Designing a minibinder against an Aha1-like domain

The starting design is a helical minibinder of 94 residues. It lies against an Activator of Hsp90 ATPase homologue 1/2-like C-terminal domain-containing protein from Promicromonosporaceae.

Target sequence: MTTVQPRASIDVDTRSVTRTVRVAAKPDAVWRAISEPEHVAGWFGDACETDDGGPFAVGTRGRLHFEGYGWVPFEVTRVEQGRLLAYRWGRSPEKPERMTEAEFTLEPDHDGTYLTVHETGFTGDTDEALRAALDGNREGWDGELDELVEYIESRAW

Starting design: DDEEDAEELIEKMKEFFEKYEEMIENIDDPEKRKRAMRILRYKKRFFYAFVDDDDDDDDDDKEELKELYEKAEELLDAIEDALEKDEAEEEAER

Predicted complex (target, then binder):
Amino acid sequence: MTTVQPRASIDVDTRSVTRTVRVAAKPDAVWRAISEPEHVAGWFGDACETDDGGPFAVGTRGRLHFEGYGWVPFEVTRVEQGRLLAYRWGRSPEKPERMTEAEFTLEPDHDGTYLTVHETGFTGDTDEALRAALDGNREGWDGELDELVEYIESRAW
Amino acid sequence: DDEEDAEELIEKMKEFFEKYEEMIENIDDPEKRKRAMRILRYKKRFFYAFVDDDDDDDDDDKEELKELYEKAEELLDAIEDALEKDEAEEEAER
Repeated sequence: MTTVQPRASIDVDTRSVTRTVRVAAKPDAVWRAISEPEHVAGWFGDACETDDGGPFAVGTRGRLHFEGYGWVPFEVTRVEQGRLLAYRWGRSPEKPERMTEAEFTLEPDHDGTYLTVHETGFTGDTDEALRAALDGNREGWDGELDELVEYIESRAW
Repeated sequence: DDEEDAEELIEKMKEFFEKYEEMIENIDDPEKRKRAMRILRYKKRFFYAFVDDDDDDDDDDKEELKELYEKAEELLDAIEDALEKDEAEEEAER
């Protein structure tokens, strides 16, 4: 049966986008999917490279590739193994220094895991520009976390 | 007025993206549909990141938005062409 996930929401006052999904997998599987570059490439863009060739750790720098658009940089800022991963990442290949921060948190739930993304740091000179950026990223997380759930649940861990 | 120009561009691009989303939803192959939808989402997200750009020069901002609109159209056309090529290749392999 197809699982219906809650959609992402925006908060203009905090300039943020938030989404929570439930993954029918244990936290270790979800953690590997969001923190190991080869898995990240399966749901968030189409390629992920770290500068040192390893998994995400505090201070890890790398880049993400989005088909039809290009590479954007990222830097891991916080890691609580198996529970919290945060990184700053570029919003545009043309202006990679204009980063937002994505924070992922995992909460165990019986035989599954709740995964929440909270992205902050959106800028905008006008209300229209800010809302457009938040809406674009709301739609992004709606698609990407749906793909993450499918990616995790279709595999053996 | 700069806010009216940006609002107009945003509305035009929303309509443009909605047209392509409908086309993608009509793709029969679920893997091609998923790939095309993923590409469209990236284009939308990164277009709106440009609209959110806090540039100091208002005249340059208007020209950048118009150029971004034209670039988005070109890139969406390229997605459509790539999807048509993939369909032709699959038919040839049958």

The binder's second helix makes most of the contacts. Its R38, R41, K44 and R45 pair with target glutamates, Y42 and F46 rest against target aromatic rings, and D52 and D53 reach target loops. All structures and outcomes here come from a predictive model, so real binding may differ. Each design adds binder substitutions to the incumbent, the best design so far.

1. What does K43N + D53Q do to the starting design? Predicted affinity is higher, and this becomes the incumbent. N43 gives up the lysine's hydrogen bond to the backbone of target G68. Q53 trades salt bridges to target K95 and R98 for a hydrogen bond to R98. Shedding charge from an acidic stretch may help near an acid-rich target, but the contacts offer no clear explanation.

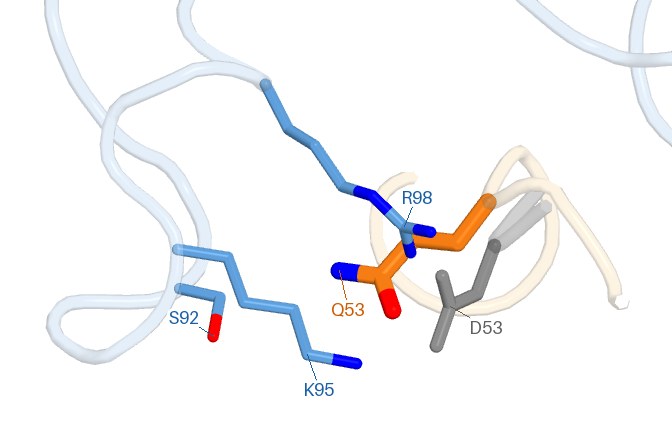
D53Q near target S92, K95 and R98, with the old side chain gray, the new one orange and target residues blue. Here and below, any dashes link polar atoms that lie close in one sampled model; the discussion ignores those that don't recur across predictions.

2. How does R45Y + F46L fare? Predicted affinity is lower. Y45 still lies against target W89, N137 and G140, but cannot keep the arginine's salt bridges to target E119 and E144. F46 touched target F66, Y69, V72, W89 and R91, whereas the smaller leucine reaches only Y69. Either loss could be responsible.

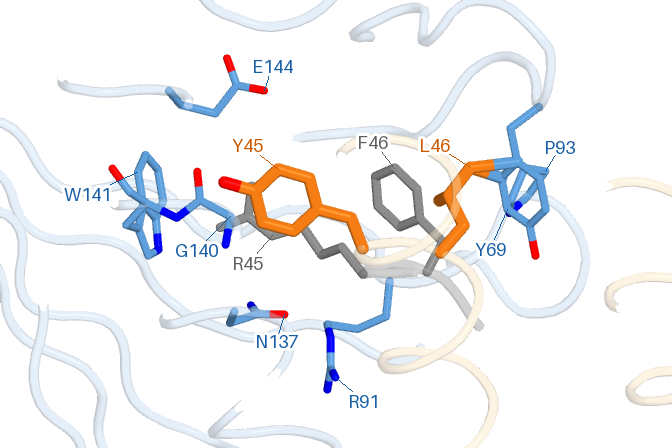
R45Y + F46L with target Y69, N137, G140, W141 and E144.

3. What follows from F50Y + L75Y? Predicted affinity is about the same, so the incumbent stays. Neither original residue had a lasting contact. Y50 now meets target R91, while Y75 rests on target G68 and Y69 and hydrogen-bonds to the latter's backbone. Extra contacts need not bring a gain.

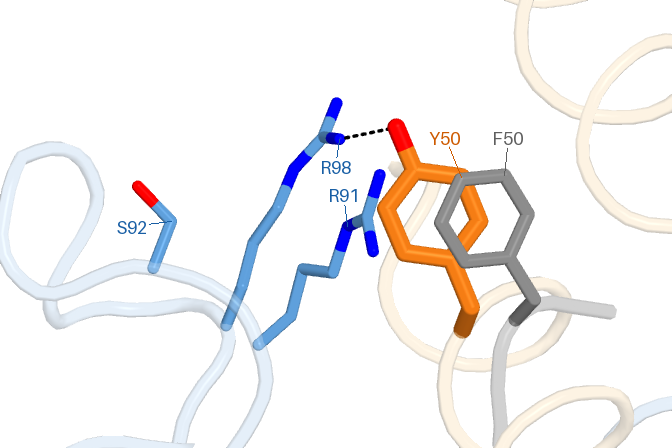
F50Y beside target R91, S92 and R98.

4. Does Q53D + D54E make a difference? It leaves predicted affinity essentially unchanged. D53 restores the salt bridge to target R98, and E54 only grazes target D125, whose like charge sat close to D54. Both changes look favorable electrostatically, but exposed charges may count for little here.

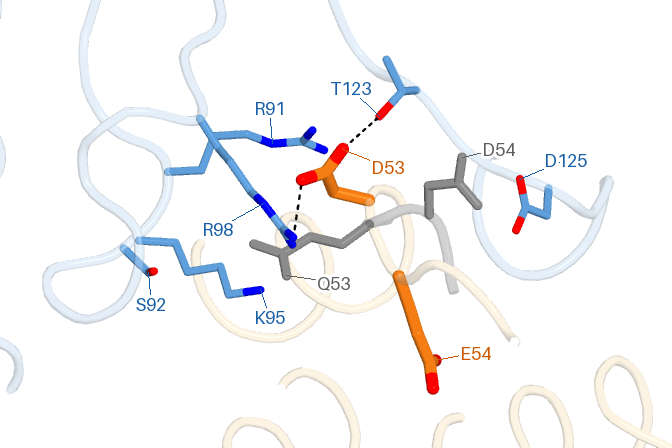
Q53D + D54E among target R91, K95, R98 and D125.

5. What happens with R41Y + R45Y? The design has lower predicted affinity. Y41 loses the salt bridge to target E147 and only brushes target E139. Y45 keeps a hydrogen bond to target N137, but the bridges to target E119 and E144 go. Neutral rings seem poor replacements for cations on this acidic surface.

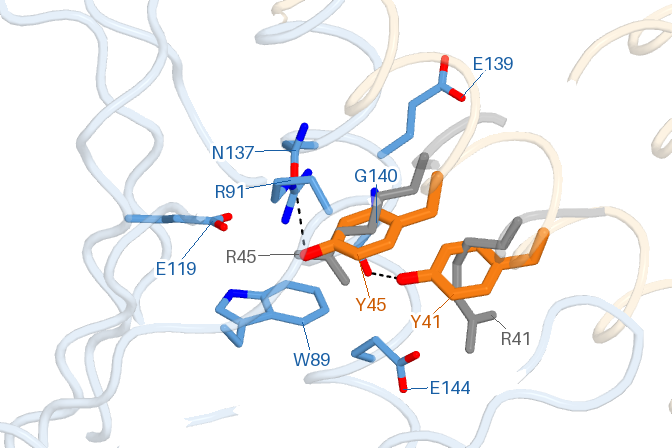
R41Y + R45Y with target W89, E119, N137, E139 and E144.

6. And R45W + Y48E? Predicted affinity falls. Tryptophan lies against target F44, W89 and W141 but lacks the arginine's salt bridges and its hydrogen bond to target N137. E48 touches target G136 where the tyrosine touched target A132, and adds negative charge. Bulk at 45 apparently does not replace polar pairing, though E48 may share the blame.

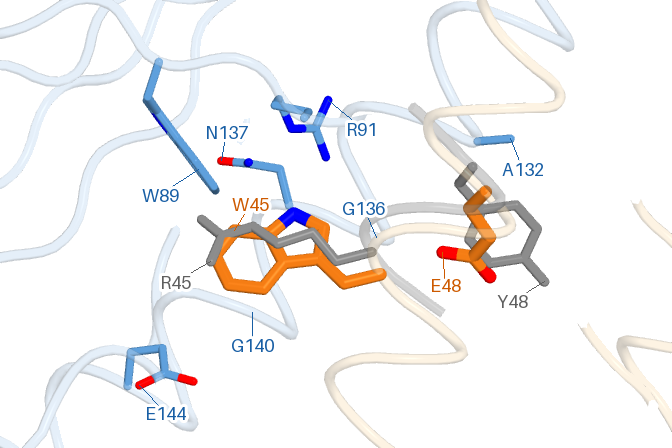
R45W + Y48E near target W89, A132, G136, N137 and E144.

7. Where does R38E + F46L lead? To far lower predicted affinity. R38 formed a salt bridge with target E147 and a hydrogen bond to the backbone of target G45; E38 instead sets acid against acid. L46 again keeps only target Y69. Repulsion added to lost packing plausibly explains the large drop.

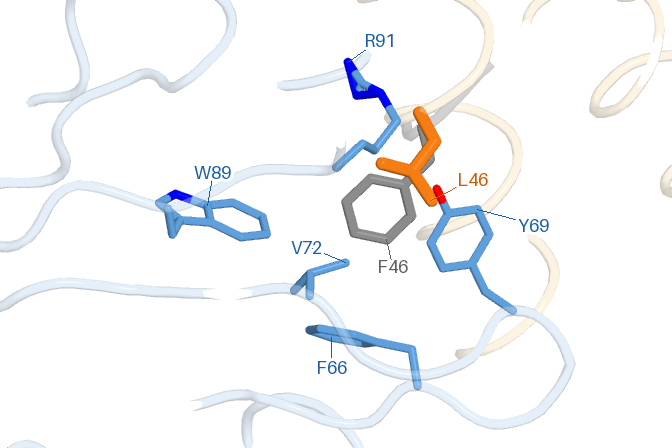
F46L with target F66, Y69, V72, W89 and R91.

8. What is the effect of E7Q + A49G? Predicted affinity holds level. Q7 removes a like-charge pairing with target E128, and G49 loses the methyl group that rested on target R91. Either both matter little or their effects cancel.

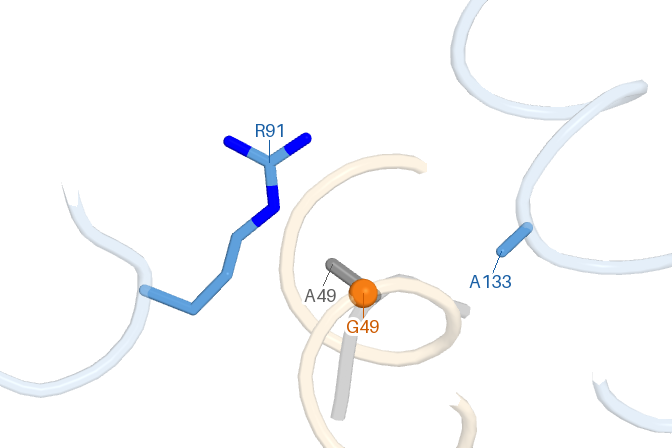
A49G beside target R91 and A133.

9. How does Y42W + F50Y compare? It roughly matches the incumbent in predicted affinity. W42 retains contact with target G45 and F66, adds target E67, and hydrogen-bonds to target E144 instead of the G45 backbone. Y50 picks up target S92. The larger ring at 42 seems to fit, trading one hydrogen bond for another.

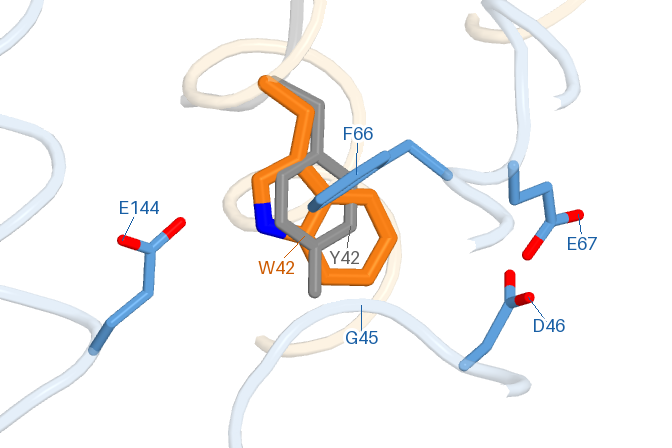
Y42W with target G45, F66, E67 and E144.

10. What comes of A49N + D52A? Predicted affinity rises, and both substitutions join the incumbent. N49 hydrogen-bonds to target N137, where alanine merely touched target R91. A52 leaves the aspartate's hydrogen bonds to the backbone of target T123 and G124 and settles on target A129, while binder E64 gains a salt bridge to target R91. The new hydrogen bond may help, as may no longer tucking a charge against the loop.

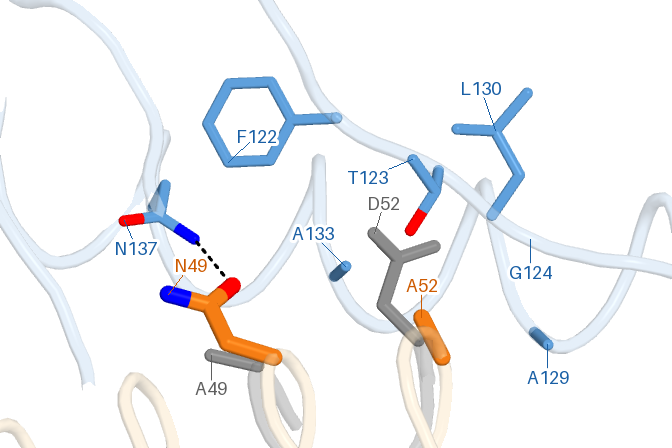
A49N + D52A near target T123, G124, A129, A133 and N137.

11. What about A52L + E64W? Predicted affinity is lower than the new incumbent's. Leucine finds no partner beyond target A129, which alanine already reached. W64 loses the salt bridge to target R91 and makes no lasting contact, a likely cost.

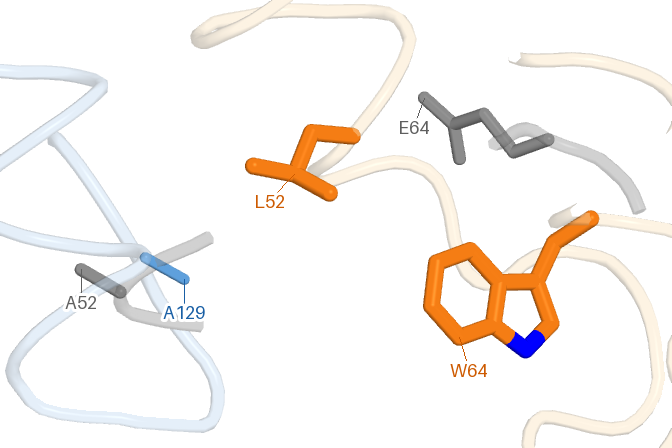
A52L + E64W with target A129, the old binder laid onto the new pose.

12. How does Y42K + E64M turn out? Predicted affinity drops. K42 stays on target F66, as tyrosine did, and adds a salt bridge to target E144, but M64 forfeits the bridge to target R91. The shared loss with design 11 points toward E64, although the lysine may also cost something.

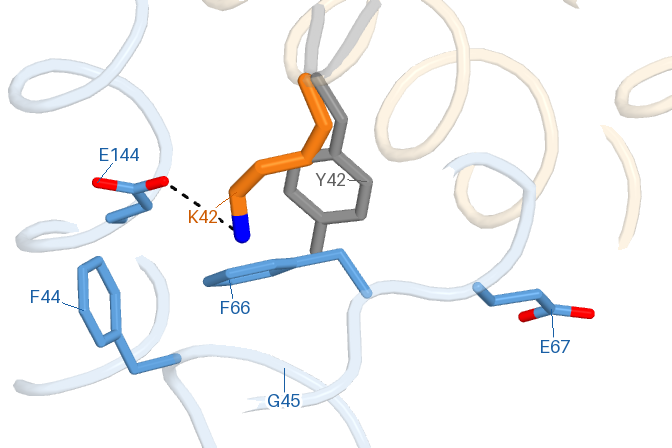
Y42K beside target G45, F66 and E144.

13. Does E15D + F50I change anything? Predicted affinity hardly moves. Position 15 stays clear of the target, and isoleucine leans on target R91 as phenylalanine does in the incumbent. That contact seems not to need a ring.

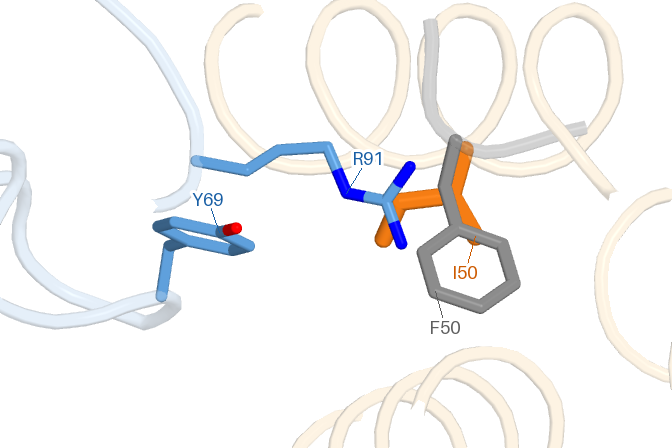
F50I near target Y69 and R91.

14. What results from F46V + D58W? Lower predicted affinity. Valine keeps target Y69 but loses target F66, V72 and W89, probably leaving this hydrophobic patch underfilled, as leucine did. W58 also gives up salt bridges to target K95 and R98, so the cause may be shared.

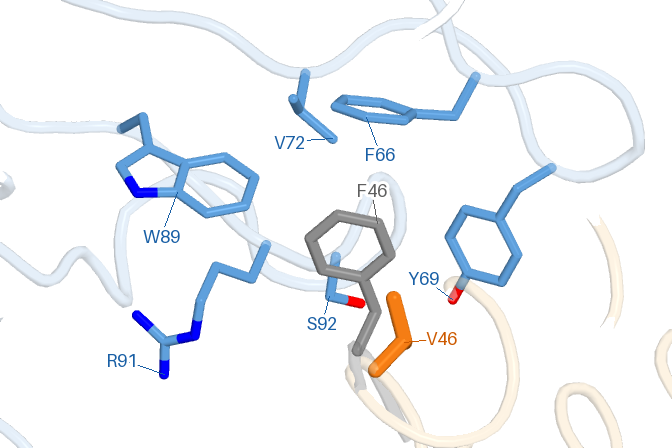
F46V with target F66, Y69, V72 and W89.

15. How does R35Y + F50I perform? There is no appreciable change in predicted affinity. Y35 replaces a salt bridge to target E67 with a hydrogen bond, and I50 again keeps the contact with target R91. A neutral donor appears sufficient at 35.

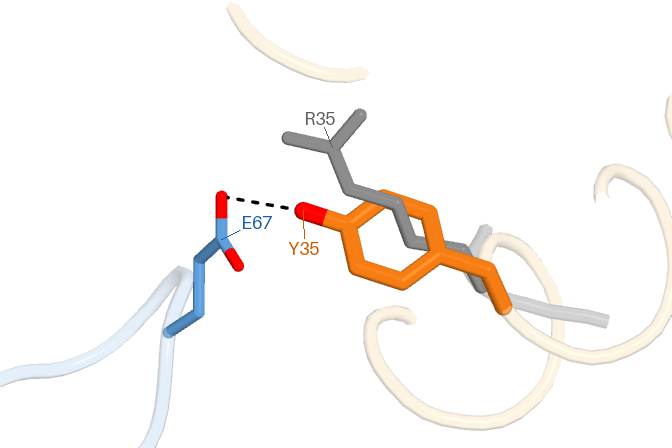
R35Y beside target E67.

16. What does Y42R + F50M bring? Predicted affinity is higher, making this the incumbent. Tyrosine rested on target F66; R42 forms salt bridges with target E144 and E147 and hydrogen bonds to the backbone of target W43 and G45. This network, beyond what lysine achieved, is the likelier cause, though it is not tested alone. M50 simply keeps the contact with target R91.

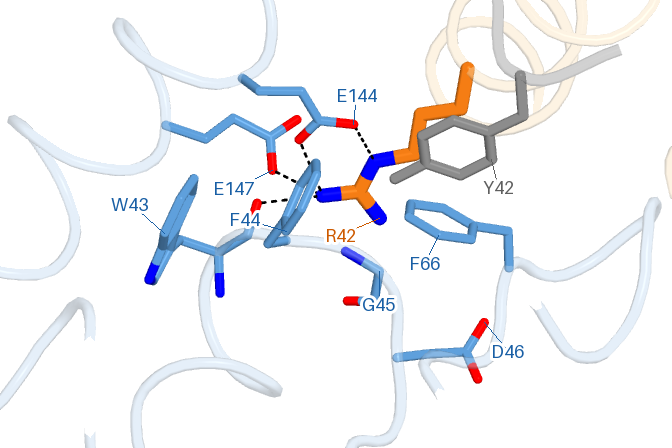
Y42R among target W43, G45, F66, E144 and E147.

17. What happens with D29N + R42H? The design loses predicted affinity. Binder position 29 is away from the target before and after. The shorter, mostly neutral histidine falls back on target F66 without the salt bridges or backbone hydrogen bonds, which supports the arginine's importance.

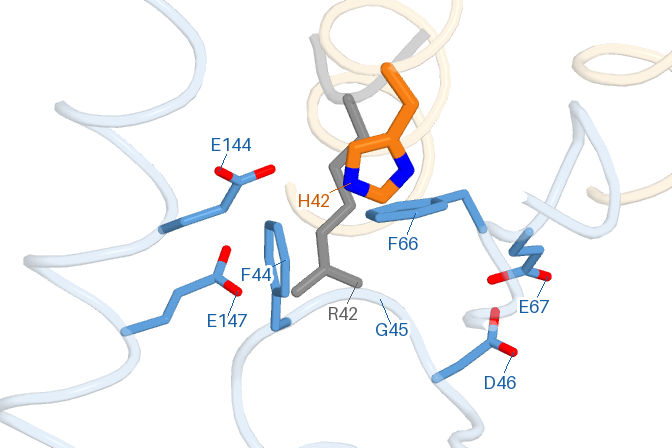
R42H with target G45, F66, E144 and E147.

18. What is the outcome of R45M + E80K? Predicted affinity is far lower. Methionine still touches target W89 and N137, but loses the salt bridge to target E119, the hydrogen bond to N137 and the contacts with target G140 and W141. Neither E80 nor K80 holds a target contact, so the loss probably lies at 45.

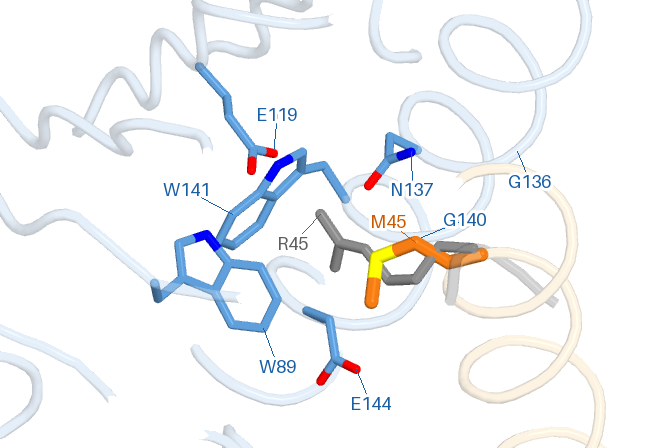
R45M with target W89, E119, N137, G140 and W141.

The best overall is design 16, which carries Y42R + K43N + A49N + F50M + D52A + D53Q. Its predicted affinity is far higher than the starting design's, and its interface is modelled with confidence.

Final design: DDEEDAEELIEKMKEFFEKYEEMIENIDDPEKRKRAMRILRRNKRFFYNMVAQDDDDDDDDKEELKELYEKAEELLDAIEDALEKDEAEEEAER

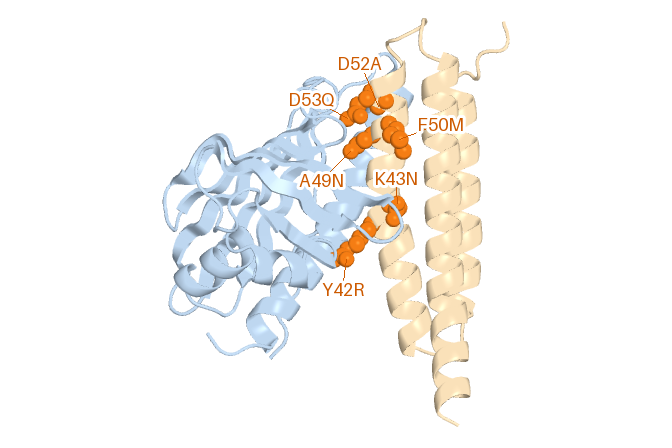
The final complex, with the target pale blue, the binder pale orange and side chains that differ from the start as orange spheres.

For this target, the predictions favor arginines along the binder's second helix: R38 facing target E147, R42 joining target E144, E147 and nearby backbone, and R45 reaching past target W89 to E119 and N137. Beside them, they favor phenylalanine at 46, covering target F66, Y69, V72 and W89. Asparagine at 49 with alanine at 52 is preferred as a pair, and an acid at 64 seems useful near target R91 and R98. Binder position 35 tolerates tyrosine, and 50 accepts varied hydrophobic side chains.

The predictions disfavor an acid at 38, histidine at 42, neutral replacements at 45, smaller aliphatic residues at 46 and hydrophobic ones at 64. Because every design changes two positions, each preference remains an inference.